# Shaping a minibinder against a carbonic anhydrase

The target is a carbonic anhydrase from Cystobacterineae. Its binding site combines loops, one bearing a tryptophan, with a helical face where a phenylalanine sits among charged residues.

Target sequence: MSAPYVSRVPFESVHPKTLAVYCSDGRFTEAVEDLARHLGHPRIDTLTLPGGPALLNRWASDYLESEGFTKAARFLIESHHIEDVLLLAHAGCGYYHAKHSALGPDIAVEQQLKDLHFGAKELQTAYPHLRIHLYYVRPHGKTIEFEPILREG

Starting binder, 64 residues: MSKIEQLEEVLEIIREKASEEDVKKFEKAFEAYKRTGDPYVLGYLGLDDVVFKYWDDVVHVFRR

Co-folded model of the target and the binder:
């Protein structure tokens, strides 16, 4: 019988009030958590699949993937009383390459930005109380840069 | 309601509310989607842009 591993990280039973939605690409996971802490959110809920916020734009993504992802986001927002949402798209996303390869890198960035805005609009329409923050994420030398994207409404 | 049925209902509203240019963009993208079955052409051809621009007019179709 092997003994269980006990993590050094303390358990906090109160749910966080911040949700981060981003691509499942593991190269960015720790940096997203670092950004959230920088913004005053030391703990976050996470919702990730390949493409991340792409799946919140029902009009430019696969229907089944989008339905499932959006329902998961709504469940977390409602059940954990989320107040802040971070939507993040990252440069060089394999999902966008696979689904939008004919577009070239500049067109893929264009679609990523549209998906951020569409996802924000979708969630804000359903949950007017949310504060929604958009970021485009890039490698920056040996580190990671988060460019805030301004919303138009 | 299916995605095709949603798009048809949205198109009816777009034809009533949108500029001729936006109607043609929506129609072109929708026809490409119907022909190919590929949902990603909707973004490539800008149907999502038209939905976003006329959001307040069409949101009730997909928020039922």
């Amino acid at each position: 019988m092997s003994a269980p591993y006990v993590s050094r990280v303390p358990f906090e039973s109160v749910h966080p009030k911040t949700l981060a939605v981003y691509c499942s690409d593991g190269r960015f996971t720790e940096a997203v958590e670092d950004l959230a802490r920088h913004l005053g959110h030391p703990r976050i809920d996470t919702l990730t699949l390949p493409g991340g916020p792409a799946l919140l734009n029902r009009w430019a993504s696969d229907y089944l993937e989008s339905e499932g992802f959006t329902k998961a986001a709504r469940f977390l927002i409602e059940s954990h009383h989320i107040e802040d949402v971070l939507l993040l798209a990252h440069a060089g996303c394999g999902y966008y390459h696979a689904k939008h390869s004919a577009l070239g890198p500049d067109i893929a960035v264009e679609q990523q930005l549209k998906d951020l805005h569409f996802g924000a609009k979708e969630l804000q329409t359903a949950y007017p109380h949310l504060r929604i923050h958009l970021y485009y994420v890039r490698p920056h030398g040996k580190t990671i840069e988060f460019e805030p994207i301004l919303r138009e409404g | 309601m299916s995605k095709i049925e949603q798009l048809e209902e949205v198109l009816e509203i777009i034809r009533e509310k949108a500029s001729e240019e936006d109607v043609k963009k929506f129609e072109k993208a929708f026809e490409a989607y119907k022909r190919t079955g590929d949902p990603y052409v909707l973004g490539y051809l800008g149907l999502d842009d038209v939905v976003f621009k006329y959001w307040d007019d069409v949101v009730h179709v997909f928020r039922r």

All structures and binding outcomes here are computed, and none is measured.

Initially, the binder's first helix lies against target Trp59, its third meets the loops, and its fourth runs past target Lys114, Phe118 and Thr125. Every change is made to the template, meaning the best binder so far.

## Design 1

Q: What is the verdict on tyrosine 40 to alanine with tryptophan 55 to tyrosine?

A: Neutral, by prediction, so the template stays. In the third helix, Ala40 keeps only target Lys99, losing hydrogen bonds to target Asp62 and Tyr95. In the fourth, Tyr55 covers the same residues as tryptophan, with its hydrogen bond moving from target Thr125 to Glu122. Both changes seem tolerable, although one could offset the other.

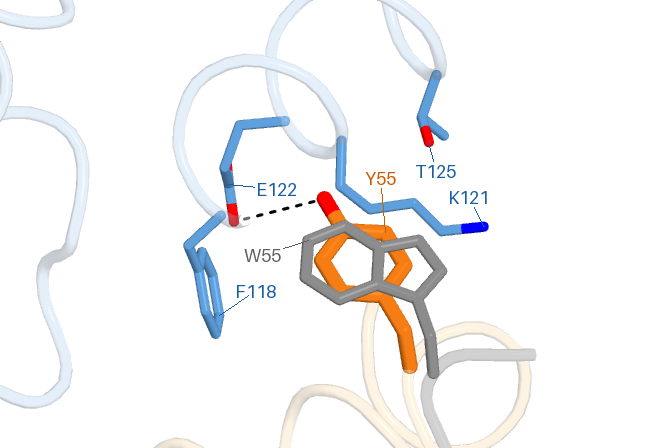
Tryptophan 55 to tyrosine, with the old side chain gray, the new one orange, and target Phe118, Lys121, Glu122 and Thr125 blue. Throughout, dashed lines are the polar contacts of just the one model drawn; a bond that most other predictions lack is treated as absent in the text.

## Design 2

Q: Would tyrosine 40 to methionine with tyrosine 44 to proline tighten or loosen the grip?

A: Loosen it greatly, in the model. No reliable placement emerges. In the template, Tyr40 lies against target Ala60, Tyr95 and Lys99, and Tyr44 against target Leu103. Proline lacks the backbone hydrogen that a helix uses for bonding and may distort the third helix, but its effect is not isolated.

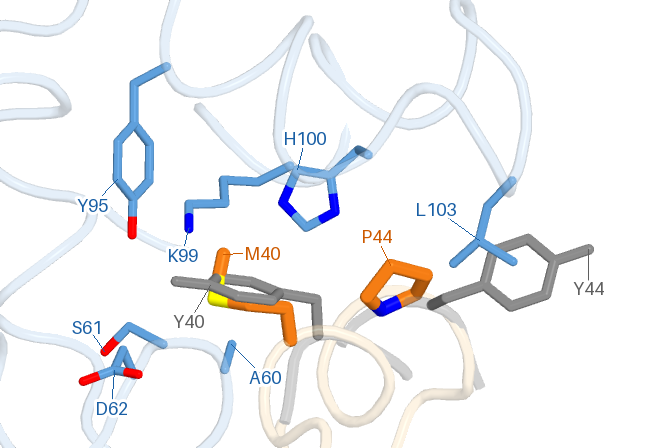
Tyrosine 40 to methionine and tyrosine 44 to proline, near target Ala60, Tyr95, Lys99 and Leu103.

## Design 3

Q: How should aspartate 48 to glutamate with phenylalanine 52 to leucine rank against the template?

A: Far below it in predicted binding, with the new contacts uncertain. In the template's fourth helix, Asp48 hydrogen-bonds to target Asn57 and Gln111 and pairs with Lys114, while binder Phe52 covers target His117, Phe118 and Lys121. A longer acid may misalign those bonds, and leucine may cover less than the ring does.

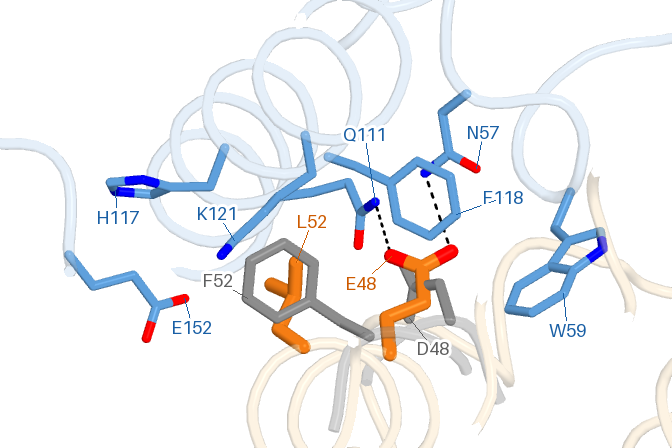
Aspartate 48 to glutamate and phenylalanine 52 to leucine, near target Asn57, Gln111, His117 and Phe118.

## Design 4

Q: Is binding preserved with aspartate 48 to tyrosine and arginine 63 to leucine?

A: Preserved and improved, as predicted, and this becomes the template. Tyr48 keeps the hydrogen bond to target Asn57 and trades a salt bridge for packing against target Trp59, Lys114 and Phe118. Leu63 also gives up a salt bridge, resting on target Glu122 and Thr125.

The old aspartate sits near target Asp115, and the old arginine near target Arg58 and Arg74. Added packing and relief of like-charge repulsion plausibly explain the gain, which belongs to the pair.

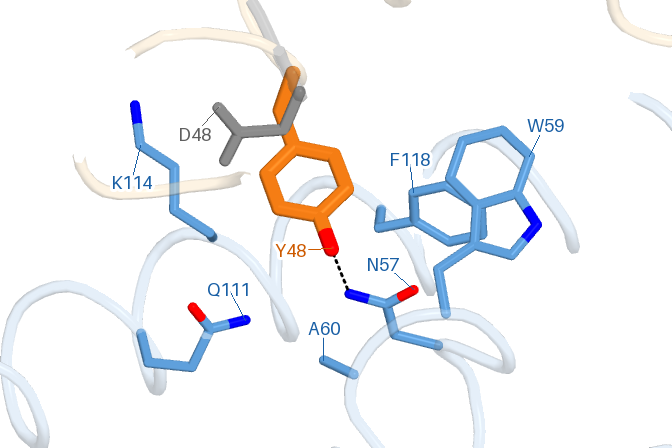
Aspartate 48 to tyrosine near target Asn57, Trp59, Lys114 and Phe118, with the old binder laid onto the new pose.

## Design 5

Q: What follows for binding from tyrosine 40 to asparagine with valine 41 to leucine?

A: Decline, predicted to be large. The template's Tyr40 now contacts target Ala60, Tyr96, Lys99 and Gln111, whereas Asn40 bonds to target Lys99 and touches His100. Neither residue at binder position 41 makes lasting contact, and binder Asp49 loses its salt bridge. Lost ring packing may contribute, though alanine's tolerance in design 1 argues against size alone.

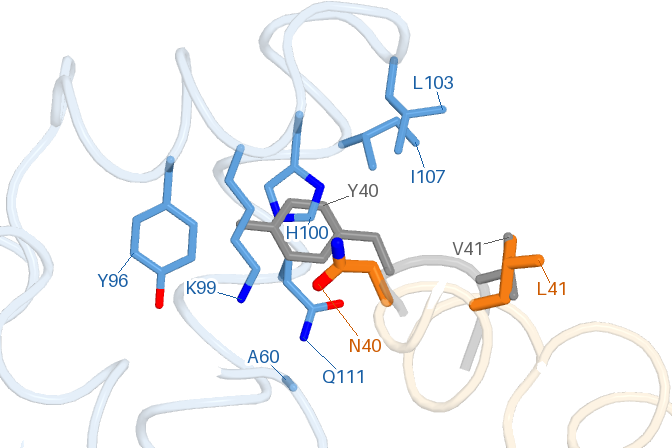
Tyrosine 40 to asparagine and valine 41 to leucine, near target Tyr96, Lys99 and His100.

## Design 6

Q: Does leucine 7 to arginine with valine 51 to phenylalanine hurt or help binding?

A: It hurts badly, by computation. Both original side chains rest on target Trp59. Arg7 adds hydrogen bonds to the target backbone and Phe51 reaches target Phe118, but the binder shifts, and its Lys3 and Gln6 lose hold of the tryptophan. The larger residues may crowd this spot, so new contacts need not mean a better fit.

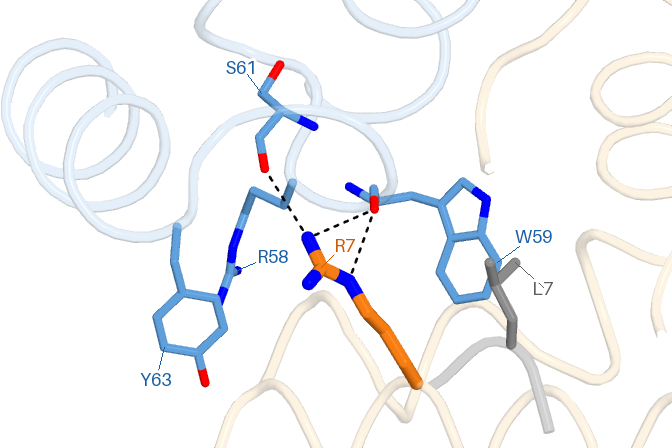
Leucine 7 to arginine, near target Arg58, Trp59 and Ser61.

## Design 7

Q: What is the verdict on lysine 3 to leucine with leucine 63 to valine?

A: Neutral in the prediction, leaving the template as it is. Leu3 stays on target Trp59 while giving up target Tyr63 and a backbone bond to Ser61. Binder Val63 keeps target Glu122 but no longer reaches Thr125. These contacts near the binder's ends appear dispensable in this combination.

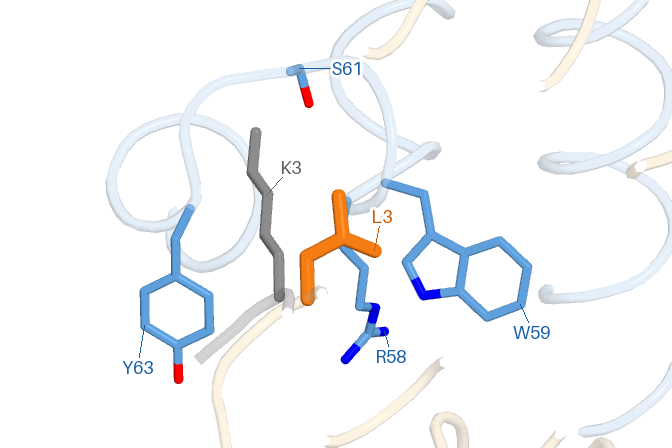
Lysine 3 to leucine, near target Trp59, Ser61 and Tyr63.

## Design 8

Q: Would glutamine 6 to histidine with leucine 47 to glycine tighten or loosen the grip?

A: Loosen it sharply, the model suggests, leaving no dependable complex. In the template, Gln6 hydrogen-bonds to target Trp59 and Leu47 presses against the same residue. Glycine removes a hydrophobic side chain and may weaken the fourth helix, while histidine may not reproduce glutamine's bond.

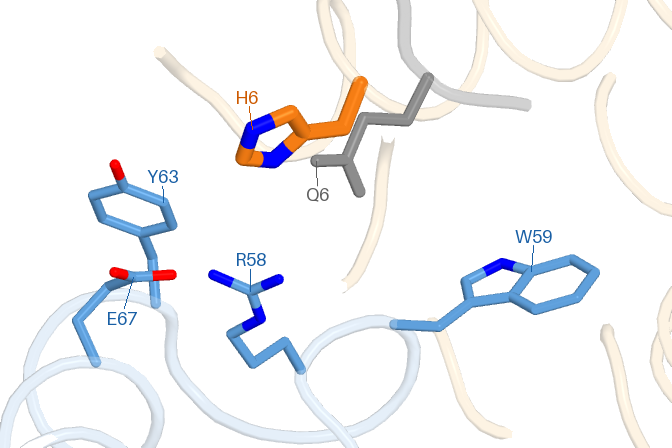
Glutamine 6 to histidine, near target Arg58, Trp59 and Tyr63.

## Design 9

Q: Where should tyrosine 40 to aspartate with phenylalanine 62 to leucine rank against the template?

A: Far below, in expected binding. Asp40 forms a salt bridge with target Lys99 and a hydrogen bond with His100, but leaves Ala60, Tyr96 and Gln111. Binder Leu62 keeps target Trp59 and loses Phe118. Binder Val10 and Leu47 also slip off the tryptophan, suggesting that the new polar contacts cannot repay the lost packing.

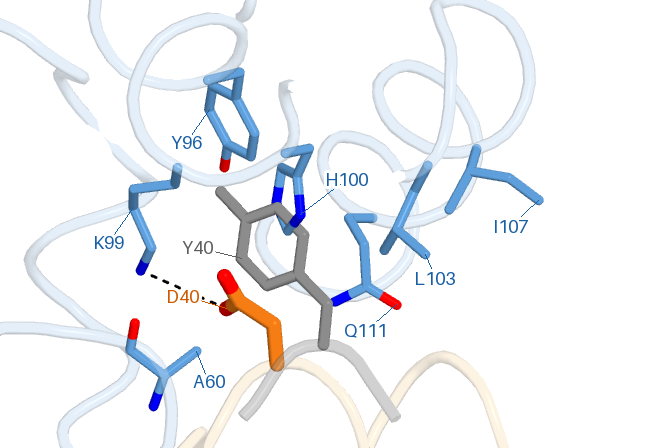
Tyrosine 40 to aspartate, near target Tyr96, Lys99 and His100.

## Design 10

Q: Is binding preserved with aspartate 38 to tyrosine and tyrosine 48 to glutamate?

A: No, predicted binding is much reduced, and the binder's placement is unresolved. The template's Asp38, in a loop, only grazes target His100 and Leu103, whereas its Tyr48 nestles among target Asn57, Trp59, Lys114 and Phe118. Replacing that ring with a charge is the likelier cause, though a bulkier loop could contribute.

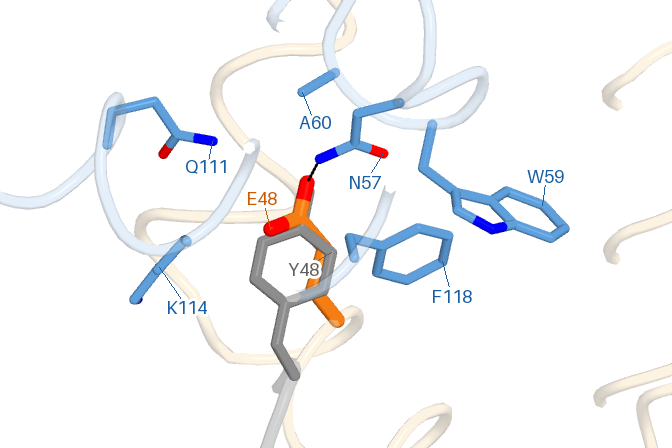
Tyrosine 48 to glutamate, near target Asn57, Trp59, Lys114 and Phe118.

## Design 11

Q: Which word describes binding after phenylalanine 52 to glutamate with phenylalanine 62 to methionine?

A: Decline, and a steep one as modelled. There is no trustworthy structure to inspect. Both template rings touch target Phe118, with Phe52 also on target His117 and Lys121, and Phe62 on target Trp59. Glutamate could in principle pair with the lysine, but probably suits this partly aromatic surface poorly. Methionine's share is unknown.

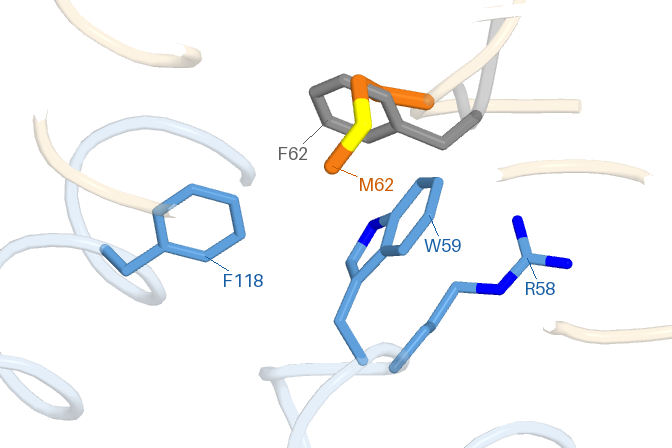
Phenylalanine 62 to methionine, near target Arg58, Trp59 and Phe118.

## Design 12

Q: Does lysine 3 to leucine with phenylalanine 62 to valine hurt or help binding?

A: It helps, by prediction, and both changes enter the template. Leu3 rests on target Trp59, and Val62 reaches both target Trp59 and Phe118 despite its smaller size. Elsewhere, binder Asp38 bonds to the backbone of target Ala102, binder Val41 meets target Leu103, and the backbone of binder Arg64 takes over the bond to target Arg58.

Since Leu3 also appears in the neutral design 7, valine may be what lets the binder settle better. That design carries another change, however, so the credit remains shared.

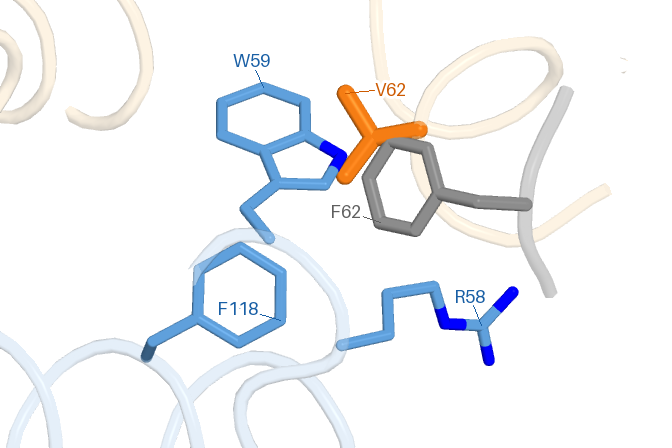
Phenylalanine 62 to valine, near target Arg58, Trp59 and Phe118.

## Design 13

Q: What is the verdict on aspartate 49 to glutamate with arginine 64 to isoleucine?

A: Detrimental to computed binding. Asp49 forms a salt bridge with target Lys114, which Glu49 hardly contacts. At the binder's end, Ile64 keeps the bond to target Arg58, since it runs through the backbone. The lost salt bridge is a plausible cause, suggesting that an acid's length matters as well as its charge.

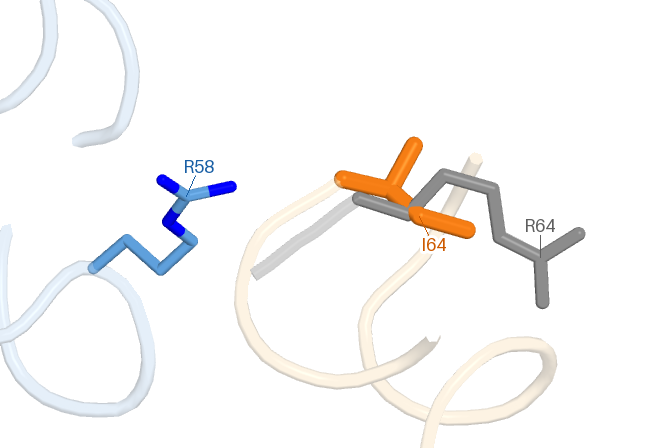
Arginine 64 to isoleucine, beside target Arg58.

## Design 14

Q: Would valine 41 to methionine with leucine 63 to isoleucine tighten or loosen the grip?

A: Loosen it, in the model. Met41 loses valine's contact with target Leu103. Ile63 touches target Glu122 and Thr125 as leucine does, while the backbone bond to target Arg58 moves from binder Arg64 to Val62. Either the lost packing or this adjustment of the binder's tail could be responsible.

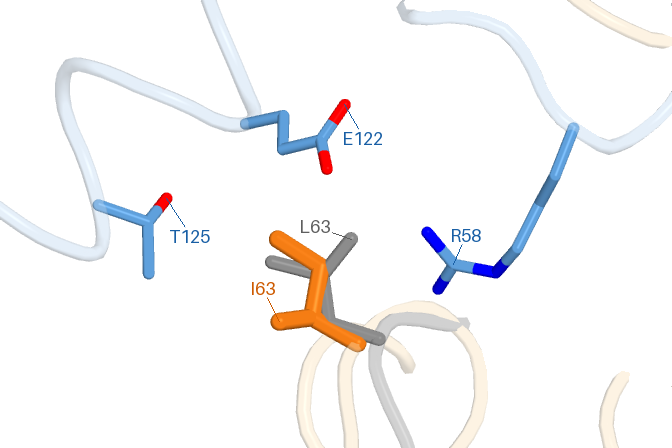
Leucine 63 to isoleucine, near target Arg58, Glu122 and Thr125.

## Design 15

Q: How should tyrosine 44 to phenylalanine with leucine 63 to isoleucine rank against the template?

A: Far below it in predicted binding. Phe44 keeps target Ile107, but both it and binder Val41 lose target Leu103. Ile63 behaves as in design 14, so the deeper fall suggests that Phe44 costs more than Met41. The tyrosine hydroxyl shows no hydrogen bond to the target, and the contacts do not fully explain the size of the loss.

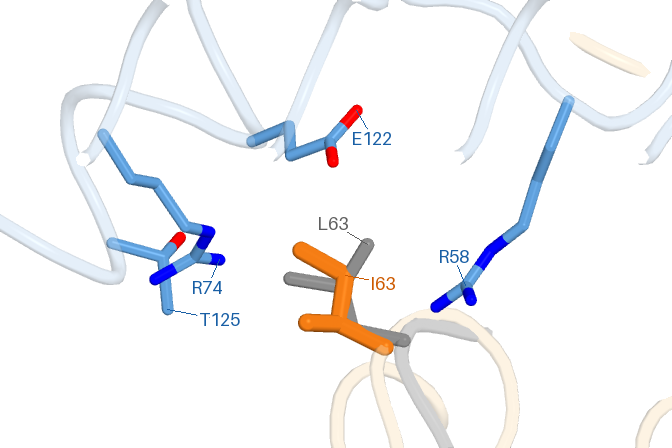
Leucine 63 to isoleucine, near target Arg58, Arg74, Glu122 and Thr125.

## Design 16

Q: Is binding preserved with leucine 7 to alanine and valine 59 to glycine?

A: No, it is predicted to fall greatly. Ala7 only brushes target Trp59, where leucine packs, and binder Gly59 loses valine's contact with target Thr125. Binder Val10 and Phe26 move onto the tryptophan, apparently without compensating. Both changes remove hydrophobic surface, and glycine may also loosen the fourth helix.

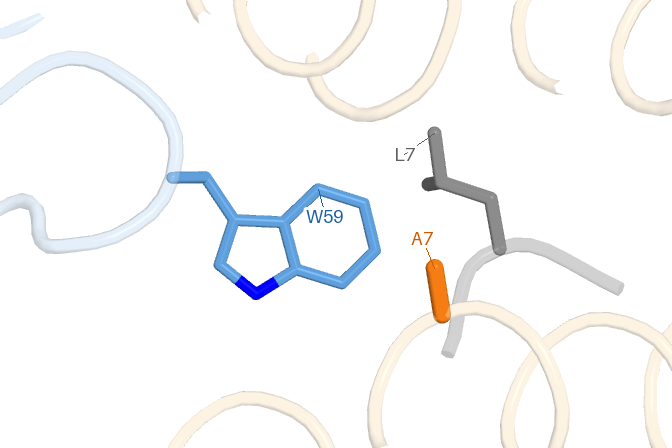
Leucine 7 to alanine, beside target Trp59.

## Design 17

Q: What follows for binding from glutamine 6 to methionine with tyrosine 40 to methionine?

A: Decline, computed to be large. Met6 touches target Trp59 without glutamine's hydrogen bond. Met40 keeps target Ile107 and Gln111 but exchanges Ala60 and Ser101 for His100 and Leu103, and neighbouring binder Asp38, Pro39 and Val41 lose contacts. Flexible hydrophobic chains may replace these specific interactions poorly, though the two effects cannot be separated.

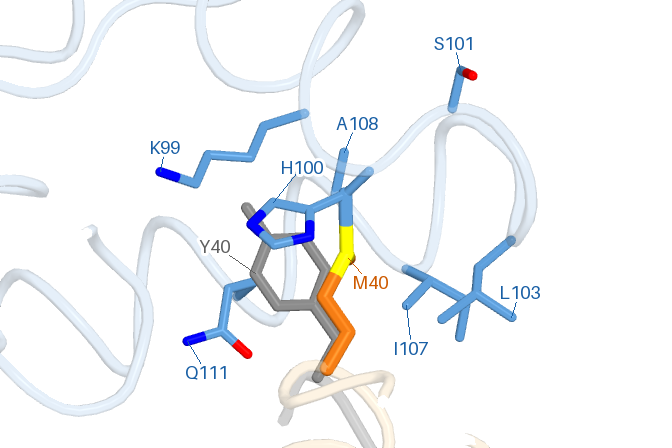
Tyrosine 40 to methionine, near target His100, Ser101, Leu103, Ile107 and Gln111.

## What this target wants

The best binder is design 12, with predicted binding far better than at the start. It carries lysine 3 to leucine, aspartate 48 to tyrosine, phenylalanine 62 to valine and arginine 63 to leucine.

Final sequence: MSLIEQLEEVLEIIREKASEEDVKKFEKAFEAYKRTGDPYVLGYLGLYDVVFKYWDDVVHVVLR

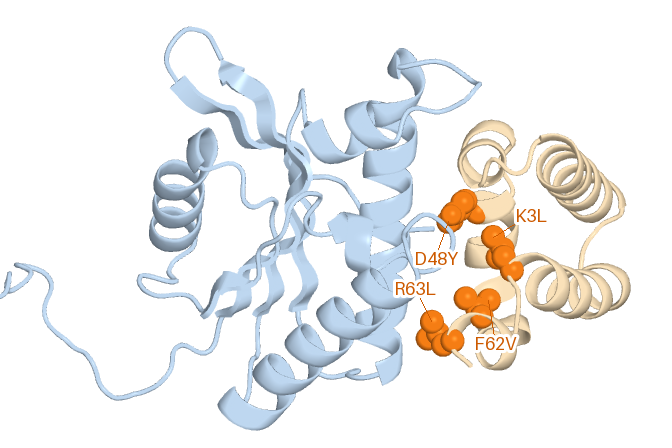
The final complex, with the target pale blue, the binder pale orange and side chains that differ from the start as orange spheres.

The predictions favor a hydrophobic collar around target Trp59, formed by binder Leu3, Leu7, Leu47, Val51 and Val62, with a hydrogen bond from Gln6. They favor aromatic rings along the fourth helix: Tyr48 spans target Trp59 and Phe118 while bonding to Asn57, binder Phe52 covers target Phe118, and binder Trp55, or possibly tyrosine, lies on target Lys121.

Around this core, they favor the short acid Asp49 opposite target Lys114, and uncharged Leu63 against target Glu122 and Thr125. Binder Tyr40, Val41 and Tyr44 together cover the patch around target Leu103 and Ile107.

Because the changes come in pairs, the cautions are inferences. The predictions argue against crowding or hollowing out the collar, putting proline or glycine in the contacting helices, and replacing interface rings with acids. Even conservative swaps deserve care, since designs built from them can lose predicted binding.